Interviewer: Our subject is the surface a nanobody covers on a Hymenobacter outer membrane efflux protein. Numbering runs sequentially along each chain.

The target: MKKIYVAALLLAGFMAPSAAQAGNGDESLKSRAAVLTRRMSETTKLDEGQYLKVKQLNLRMLGEVADIKARYNGTPALDEQLSQVQMRYEWDLAAILWPRQMAAYTQSKLNVTAFNGR

The starting nanobody: EVQLVESGGGLVQPGGSLRLSCAASGFSIRGYFMAWFRQAPGKEREFVAESLVSWFIDYGASVVGRFTMSRDDSKNTVYLQMNSLRAEDTAVYYCAALGLGSDSDDYDYWGQGTLVTVSS

A model of the two together, with the target as the first chain:
Amino acid sequence: MKKIYVAALLLAGFMAPSAAQAGNGDESLKSRAAVLTRRMSETTKLDEGQYLKVKQLNLRMLGEVADIKARYNGTPALDEQLSQVQMRYEWDLAAILWPRQMAAYTQSKLNVTAFNGR
Amino acid sequence: EVQLVESGGGLVQPGGSLRLSCAASGFSIRGYFMAWFRQAPGKEREFVAESLVSWFIDYGASVVGRFTMSRDDSKNTVYLQMNSLRAEDTAVYYCAALGLGSDSDDYDYWGQGTLVTVSS
């Protein structure tokens, strides 16, 4: 099992060996966005143009979440800031997807706590 | 020290339900992708579900619509509600954690797993 060094150092703001990963942070987020987009495409059946747009949207969302967690961690504003990311993400996604695909996205994310009934 | 401890596995009939839990200690899950994977004997590990935040949850195609993942960052715990279980869902289920901003090659932490057997 790999030990957890990165999260504690990010929260404290000090640099450690995990800073080498921070130097690759943009590349790591790009790789993660590709993984998330591939998984989403399996359930929503994205076409090639949609795939590229959704990948860029996922990359932006990951960056926004990372920034908000770094800036607002431990504050009362954290949940509100994350909710604003959710609203922007889902609005932009709805502009990319056909209505049937958006319905498939909504169903794939469905649980009591995550459903926002748009 | 870091631990992920799964619980809630067991024997269940086809069509039944189970709820798995994964309690994390030694770190806060708030900064992590938390995921569920499963591995049946003789098969490669399969992605089941992953959550970065409570509203962004991703599912494997084989379980979408039947499984629901949730996370409670205040309790440092993630859950997997498994409904409409089938024999092919029989596997050891693993909880995993990947730090935000980490490379997506490997998850940083893995639990020891909990066995789910779907059998009449």

What is that surface like?

Designer: It is mostly helical, with positively charged Arg32, Arg39 and Lys69 alongside hydrophobic Leu36, Met61, Val65 and Tyr89. All structures and binding outcomes here are computed, not measured.

Interviewer: Predict the consequence of lysine in place of the binder's Arg30, in CDR1.

Designer: Probably no change in engagement. Either residue hydrogen-bonds to target Lys69 through the backbone, so the starting design remains the running best.

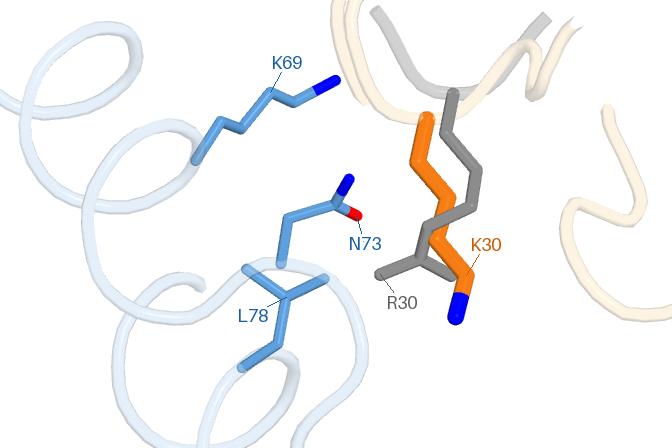
Lysine (orange) in place of Arg30 (gray), with target Lys69, Asn73 and Leu78 (blue). Throughout, dashed lines are the polar contacts of just the one model drawn; the text goes by what most predictions agree on, which may be fewer bonds.

Interviewer: Would you expect aspartate in place of Ser54, in CDR2, to help?

Designer: No, predicted engagement seems unaffected. Serine has no steady contact, and aspartate only grazes target Val112.

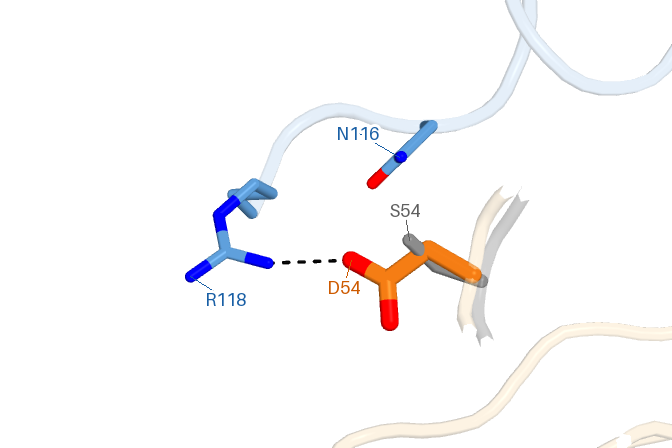
Aspartate in place of Ser54, with target Asn116 and Arg118.

Interviewer: Give me a call on valine in place of Ser54: keep, cut, or indifferent?

Designer: Indifferent; predicted binding is flat. The binder shifts, but valine finds no lasting contact either. Serine stays.

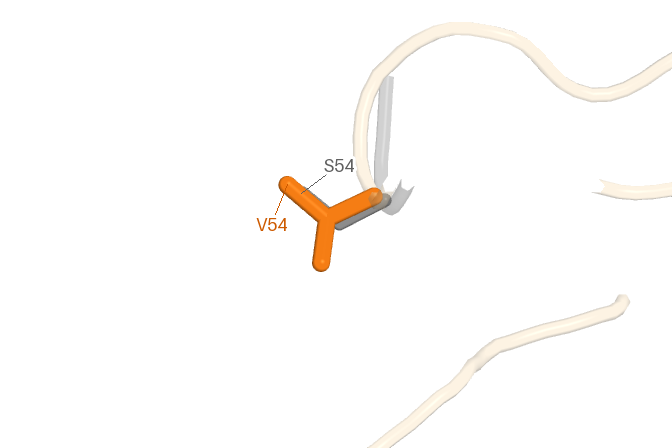
Valine in place of Ser54, with no target residue near enough to draw.

Interviewer: Can valine in place of Asp58, in CDR2, be regarded as beneficial?

Designer: Yes, the predicted gain is large, and this becomes the running best. Aspartate lies against target Arg39 and forms a salt bridge with Lys109. Valine gives up that bridge, keeps Arg39 and adds Met40. Nonpolar packing apparently matters more here than the charge pair.

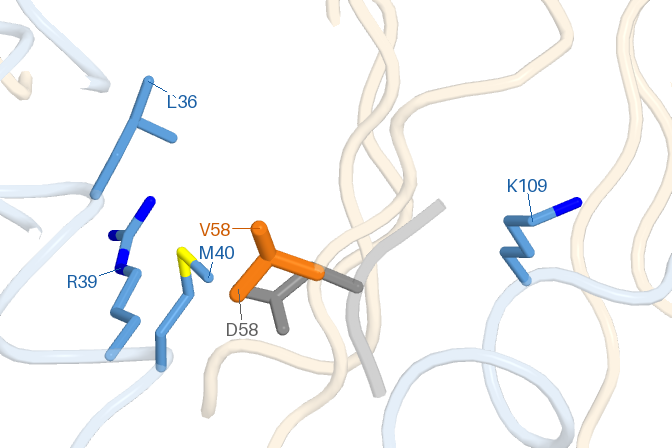
Valine in place of Asp58, with target Leu36, Arg39, Met40 and Lys109.

Interviewer: What follows from lysine in place of Glu50, also in CDR2?

Designer: Probably far weaker engagement. Glutamate forms salt bridges with target Arg32 and Arg39 and rests against Leu36. With lysine, no reliable binding arrangement emerges, plausibly because a positive charge now faces two arginines.

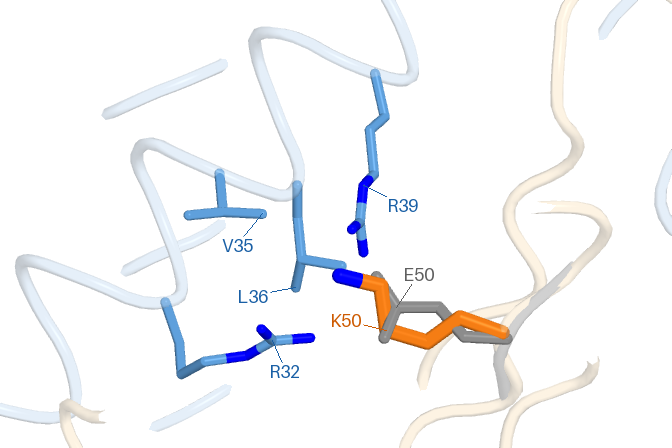
Lysine in place of Glu50, laid onto the earlier design's pose, with target Arg32, Leu36 and Arg39.

Interviewer: Would arginine in place of Phe33 in CDR1, glutamine in place of Glu50 and glycine in place of Leu98 in CDR3 help?

Designer: No, they should hinder engagement severely, and the binder's placement becomes uncertain. All three original residues meet target Arg32, and Phe33 also covers Leu36 and Leu62. Lost packing, lost salt bridges and added positive charge could each contribute.

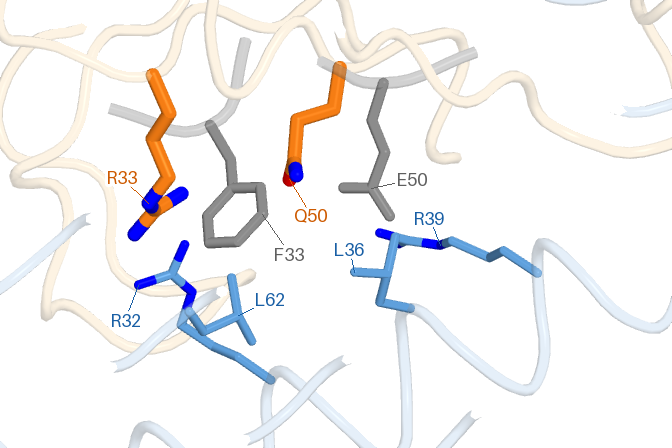
Arginine in place of Phe33 and glutamine in place of Glu50, with target Arg32, Leu36, Arg39 and Leu62.

Interviewer: Your call on leucine in place of Gly101, in CDR3?

Designer: Indifferent; modelled binding holds level. Glycine brushes target Ser28, while leucine settles against Leu29 as the binder shifts. That contact earns it no place in the running best.

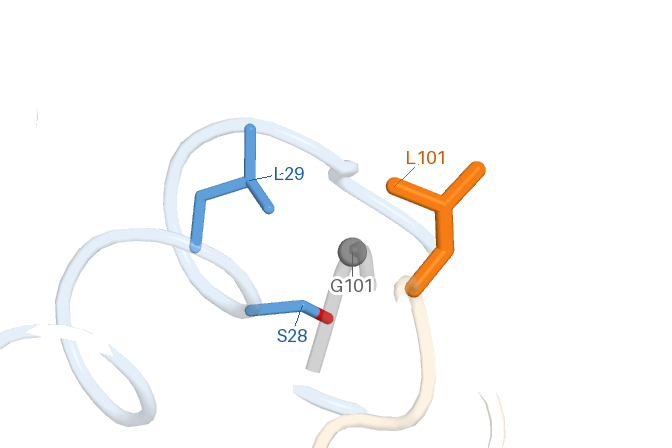
Leucine in place of Gly101, with target Ser28 and Leu29.

Interviewer: Are lysine in place of Phe33, glutamine in place of Glu50 and tyrosine in place of Val58 beneficial together?

Designer: No, they are predicted to be highly detrimental, leaving no trustworthy arrangement. This variant again removes the aromatic ring and negative charge facing target Arg32, and it puts more bulk beside Arg39 and Met40. I cannot apportion the blame.

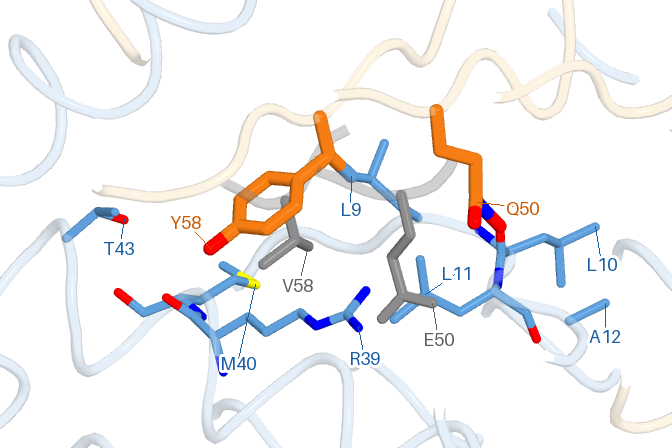
Tyrosine in place of Val58 and glutamine in place of Glu50, with target residues including Arg39, Met40 and Thr43.

Interviewer: Predict the effect of threonine in place of Val53 and arginine in place of Trp55, both in CDR2, with leucine in place of Asp103 in CDR3.

Designer: Probably much weaker engagement, with no dependable placement. In the running best, Val53 meets target Leu82, Trp55 lies across Met61, Val85, Gln86 and Tyr89, and Asp103 skims Ser28. Polar replacements may suit that largely hydrophobic patch poorly, though none is isolated here.

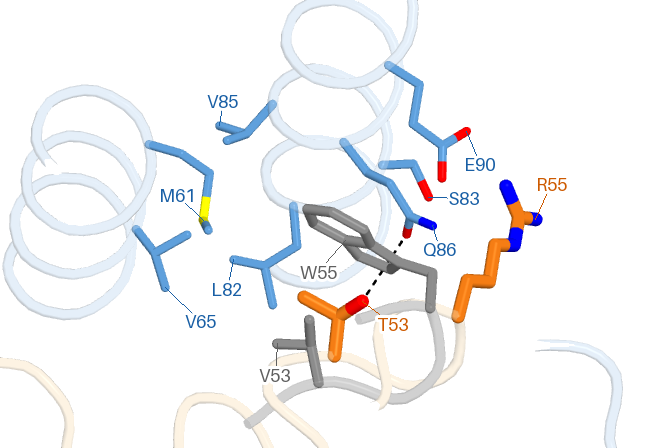
Arginine in place of Trp55 and threonine in place of Val53, with target Met61, Leu82, Val85 and Gln86.

Interviewer: Would you expect help from phenylalanine in place of Leu98, glutamate in place of Asp103 and valine in place of Tyr107, all in CDR3?

Designer: No, they should hinder engagement. Phenylalanine preserves the packing on target Arg32, and glutamate gains a backbone hydrogen bond to it. However, valine loses tyrosine's light touch on Arg32 and Arg39, and the binder's Glu50 loses its salt bridge to Arg32, which may be the greater cost.

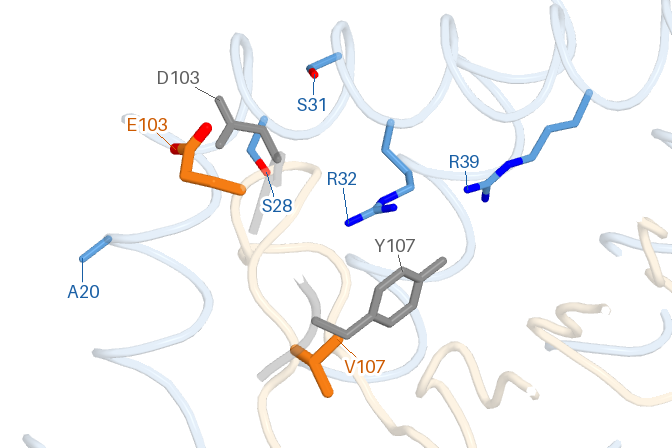
Glutamate in place of Asp103 and valine in place of Tyr107, with target Ser28, Arg32 and Arg39.

Interviewer: Keep, cut, or indifferent on leucine in place of Ser54?

Designer: Cut; predicted binding worsens. Neither residue touches the target steadily, so the contacts do not explain it.

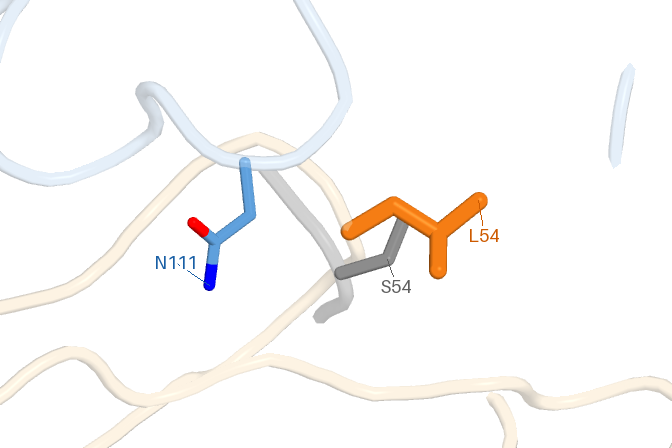
Leucine in place of Ser54, with target Asn111.

Interviewer: Is there a benefit from threonine in place of Val58, leucine in place of Gly101 and glutamate in place of Asp106 in CDR3?

Designer: No, the combination is computed to be inconsequential. Threonine keeps target Arg39 but loses Met40, leucine grazes Gly25 and Ser28, and position 106 stays out of contact. The binder shifts, bringing its framework Thr68 onto target Val112, so losses and gains may cancel.

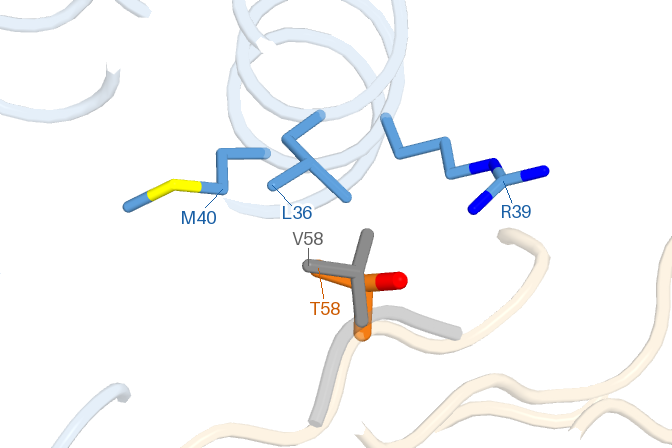
Threonine in place of Val58, with target Leu36, Arg39 and Met40.

Interviewer: What is the consequence of valine in place of Trp55?

Designer: Probably far weaker engagement, and no credible complex emerges. Valine is hydrophobic too, but presumably too small to span target Met61, Val85, Gln86 and Tyr89 as tryptophan's broad rings do.

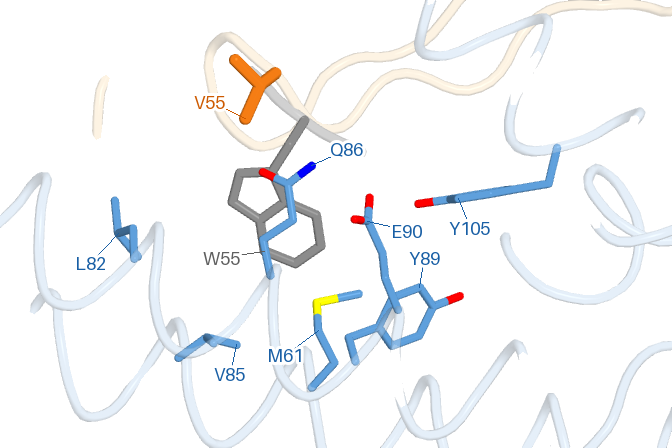
Valine in place of Trp55, with target Met61, Val85, Gln86 and Tyr89.

Interviewer: Should serine in place of Arg30, phenylalanine in place of Leu100 in CDR3 and leucine in place of Gly101 help?

Designer: No, predicted engagement is about the same. Serine keeps the backbone bond to target Lys69 but loses Leu78. Phenylalanine extends position 100's reach from Ala66 to Val65 and Lys69, and leucine brushes Gly25 and Ser28. The binder shifts, and its Ser102 gains a backbone hydrogen bond to Ser28. None of this is carried forward.

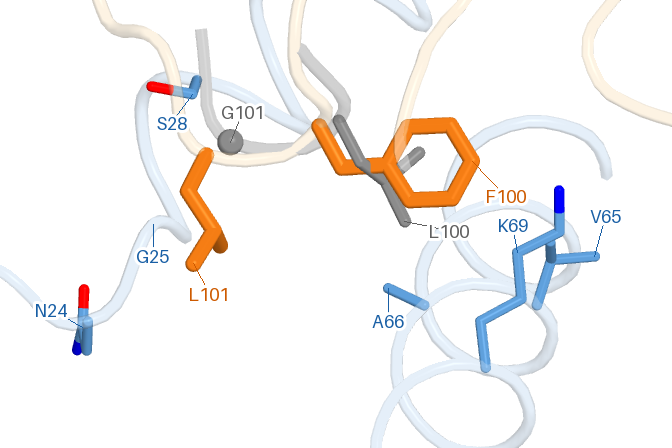
Phenylalanine in place of Leu100 and leucine in place of Gly101, with target Ser28, Val65, Ala66 and Lys69.

Interviewer: Your call on serine in place of Arg30 alone?

Designer: Keep; predicted binding improves, giving a new running best. The backbone bond to target Lys69 survives, the Leu78 contact goes, and the binder shifts. Lysine, also long and positive, made no difference, so shedding bulk or charge near Lys69 may be what helps.

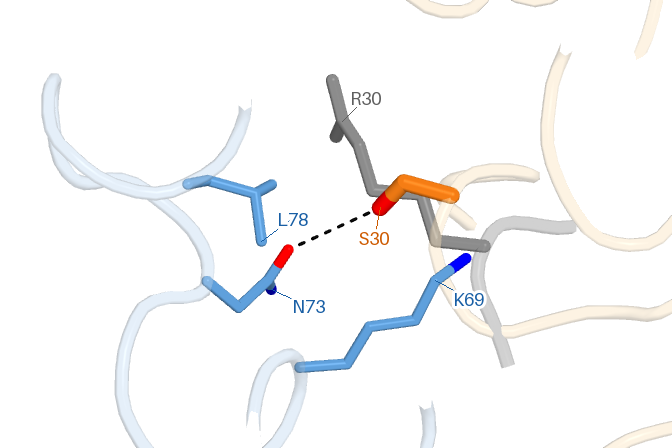
Serine in place of Arg30, with target Lys69, Asn73 and Leu78.

Interviewer: On that background, is leucine in place of Gly101 beneficial?

Designer: No, it is predicted to be inconsequential. Leucine meets target Leu29 as the binder shifts, and the backbone bond to Ser28 passes from binder position 101 to Ser102. Glycine stays.

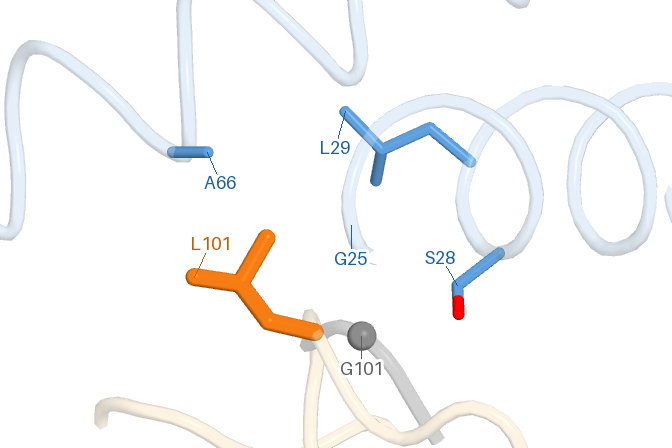
Leucine in place of Gly101, with target Gly25, Ser28 and Leu29.

Interviewer: Predict the result of lysine in place of Gly99, leucine in place of Gly101 and phenylalanine in place of Tyr107, all in CDR3.

Designer: Probably stronger engagement, and all three enter the running best. Leucine again meets target Leu29, with the binder's Ser102 bonding to Ser28. Position 99 still has no steady contact, and phenylalanine loses tyrosine's hydrogen bond to Arg32. The binder shifts, setting its framework Gln81 against target Phe115. Leucine alone made no difference, so the other replacements presumably contribute, perhaps by reshaping the loop.

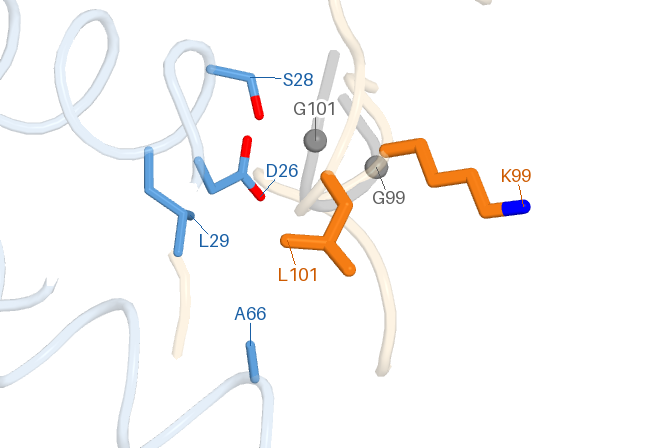
Leucine in place of Gly101 and lysine in place of Gly99, with target Asp26, Ser28 and Leu29.

Interviewer: Would you expect glutamate in place of Val58 to help?

Designer: No, it should hinder engagement, so valine stays. Glutamate trades target Arg39 and Met40 for Leu36. The binder's Leu52 picks up Met61 and its Leu100 picks up Val65, but its Gln81 leaves Phe115. Both acidic residues trail valine here, suggesting a nonpolar preference despite the nearby arginine.

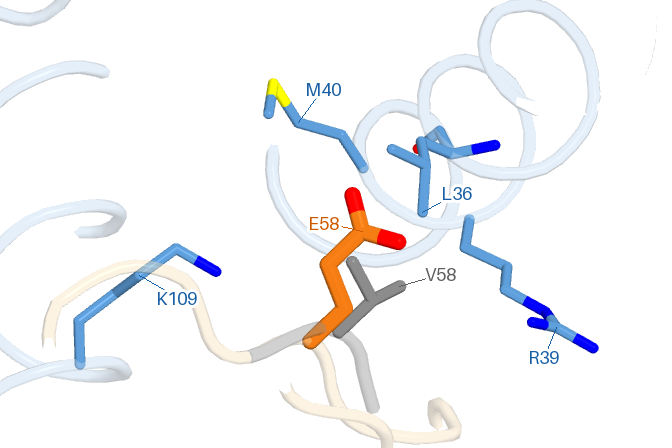
Glutamate in place of Val58, with target Leu36, Arg39, Met40 and Lys109.

Interviewer: And your call on asparagine in place of Leu101?

Designer: Indifferent; predicted binding is flat, and leucine remains. Asparagine loses target Leu29 and only skims Ser28, so that packing seems dispensable.

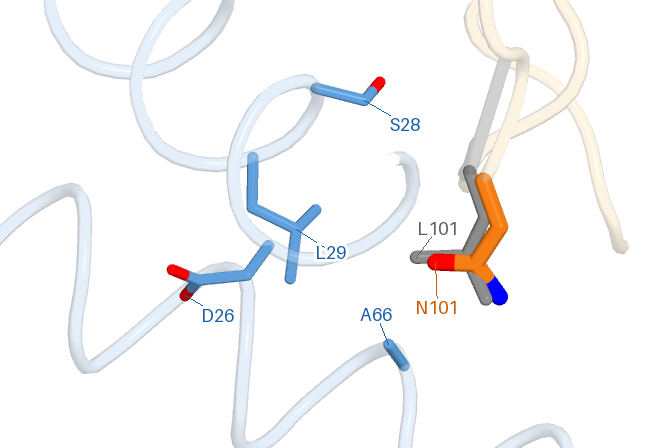
Asparagine in place of Leu101, with target Ser28 and Leu29.

Interviewer: Which design is best overall?

Designer: The one carrying Ser30, Val58, Lys99, Leu101 and Phe107. Its interface is confidently modelled, and its predicted binding is far better than at the start.

Its sequence: EVQLVESGGGLVQPGGSLRLSCAASGFSISGYFMAWFRQAPGKEREFVAESLVSWFIVYGASVVGRFTMSRDDSKNTVYLQMNSLRAEDTAVYYCAALKLLSDSDDFDYWGQGTLVTVSS

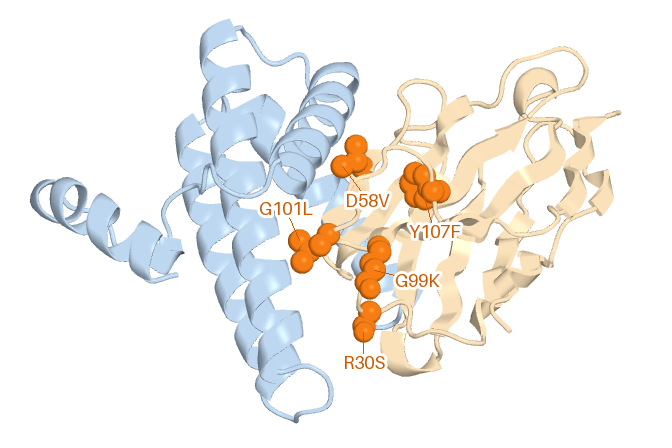
The final complex, with the target pale blue, the binder pale orange and the replaced side chains as orange spheres.

Interviewer: What does this target want from a binder?

Designer: The predictions favor a negative charge at binder position 50, between target Arg32 and Arg39, and a large aromatic at 55, across Met61, Val85 and Tyr89. They favor a compact nonpolar residue at 58, against Arg39 and Met40, and small, uncharged serine at 30, near Lys69. The binder's Phe33 looks worth retaining over Arg32 and Leu62, although it is only ever replaced in combination. Position 101 is tolerant, and 54 gains nothing from the replacements tried. The predictions argue against a positive charge at 50, a small side chain at 55, acids at 58 and leucine at 54.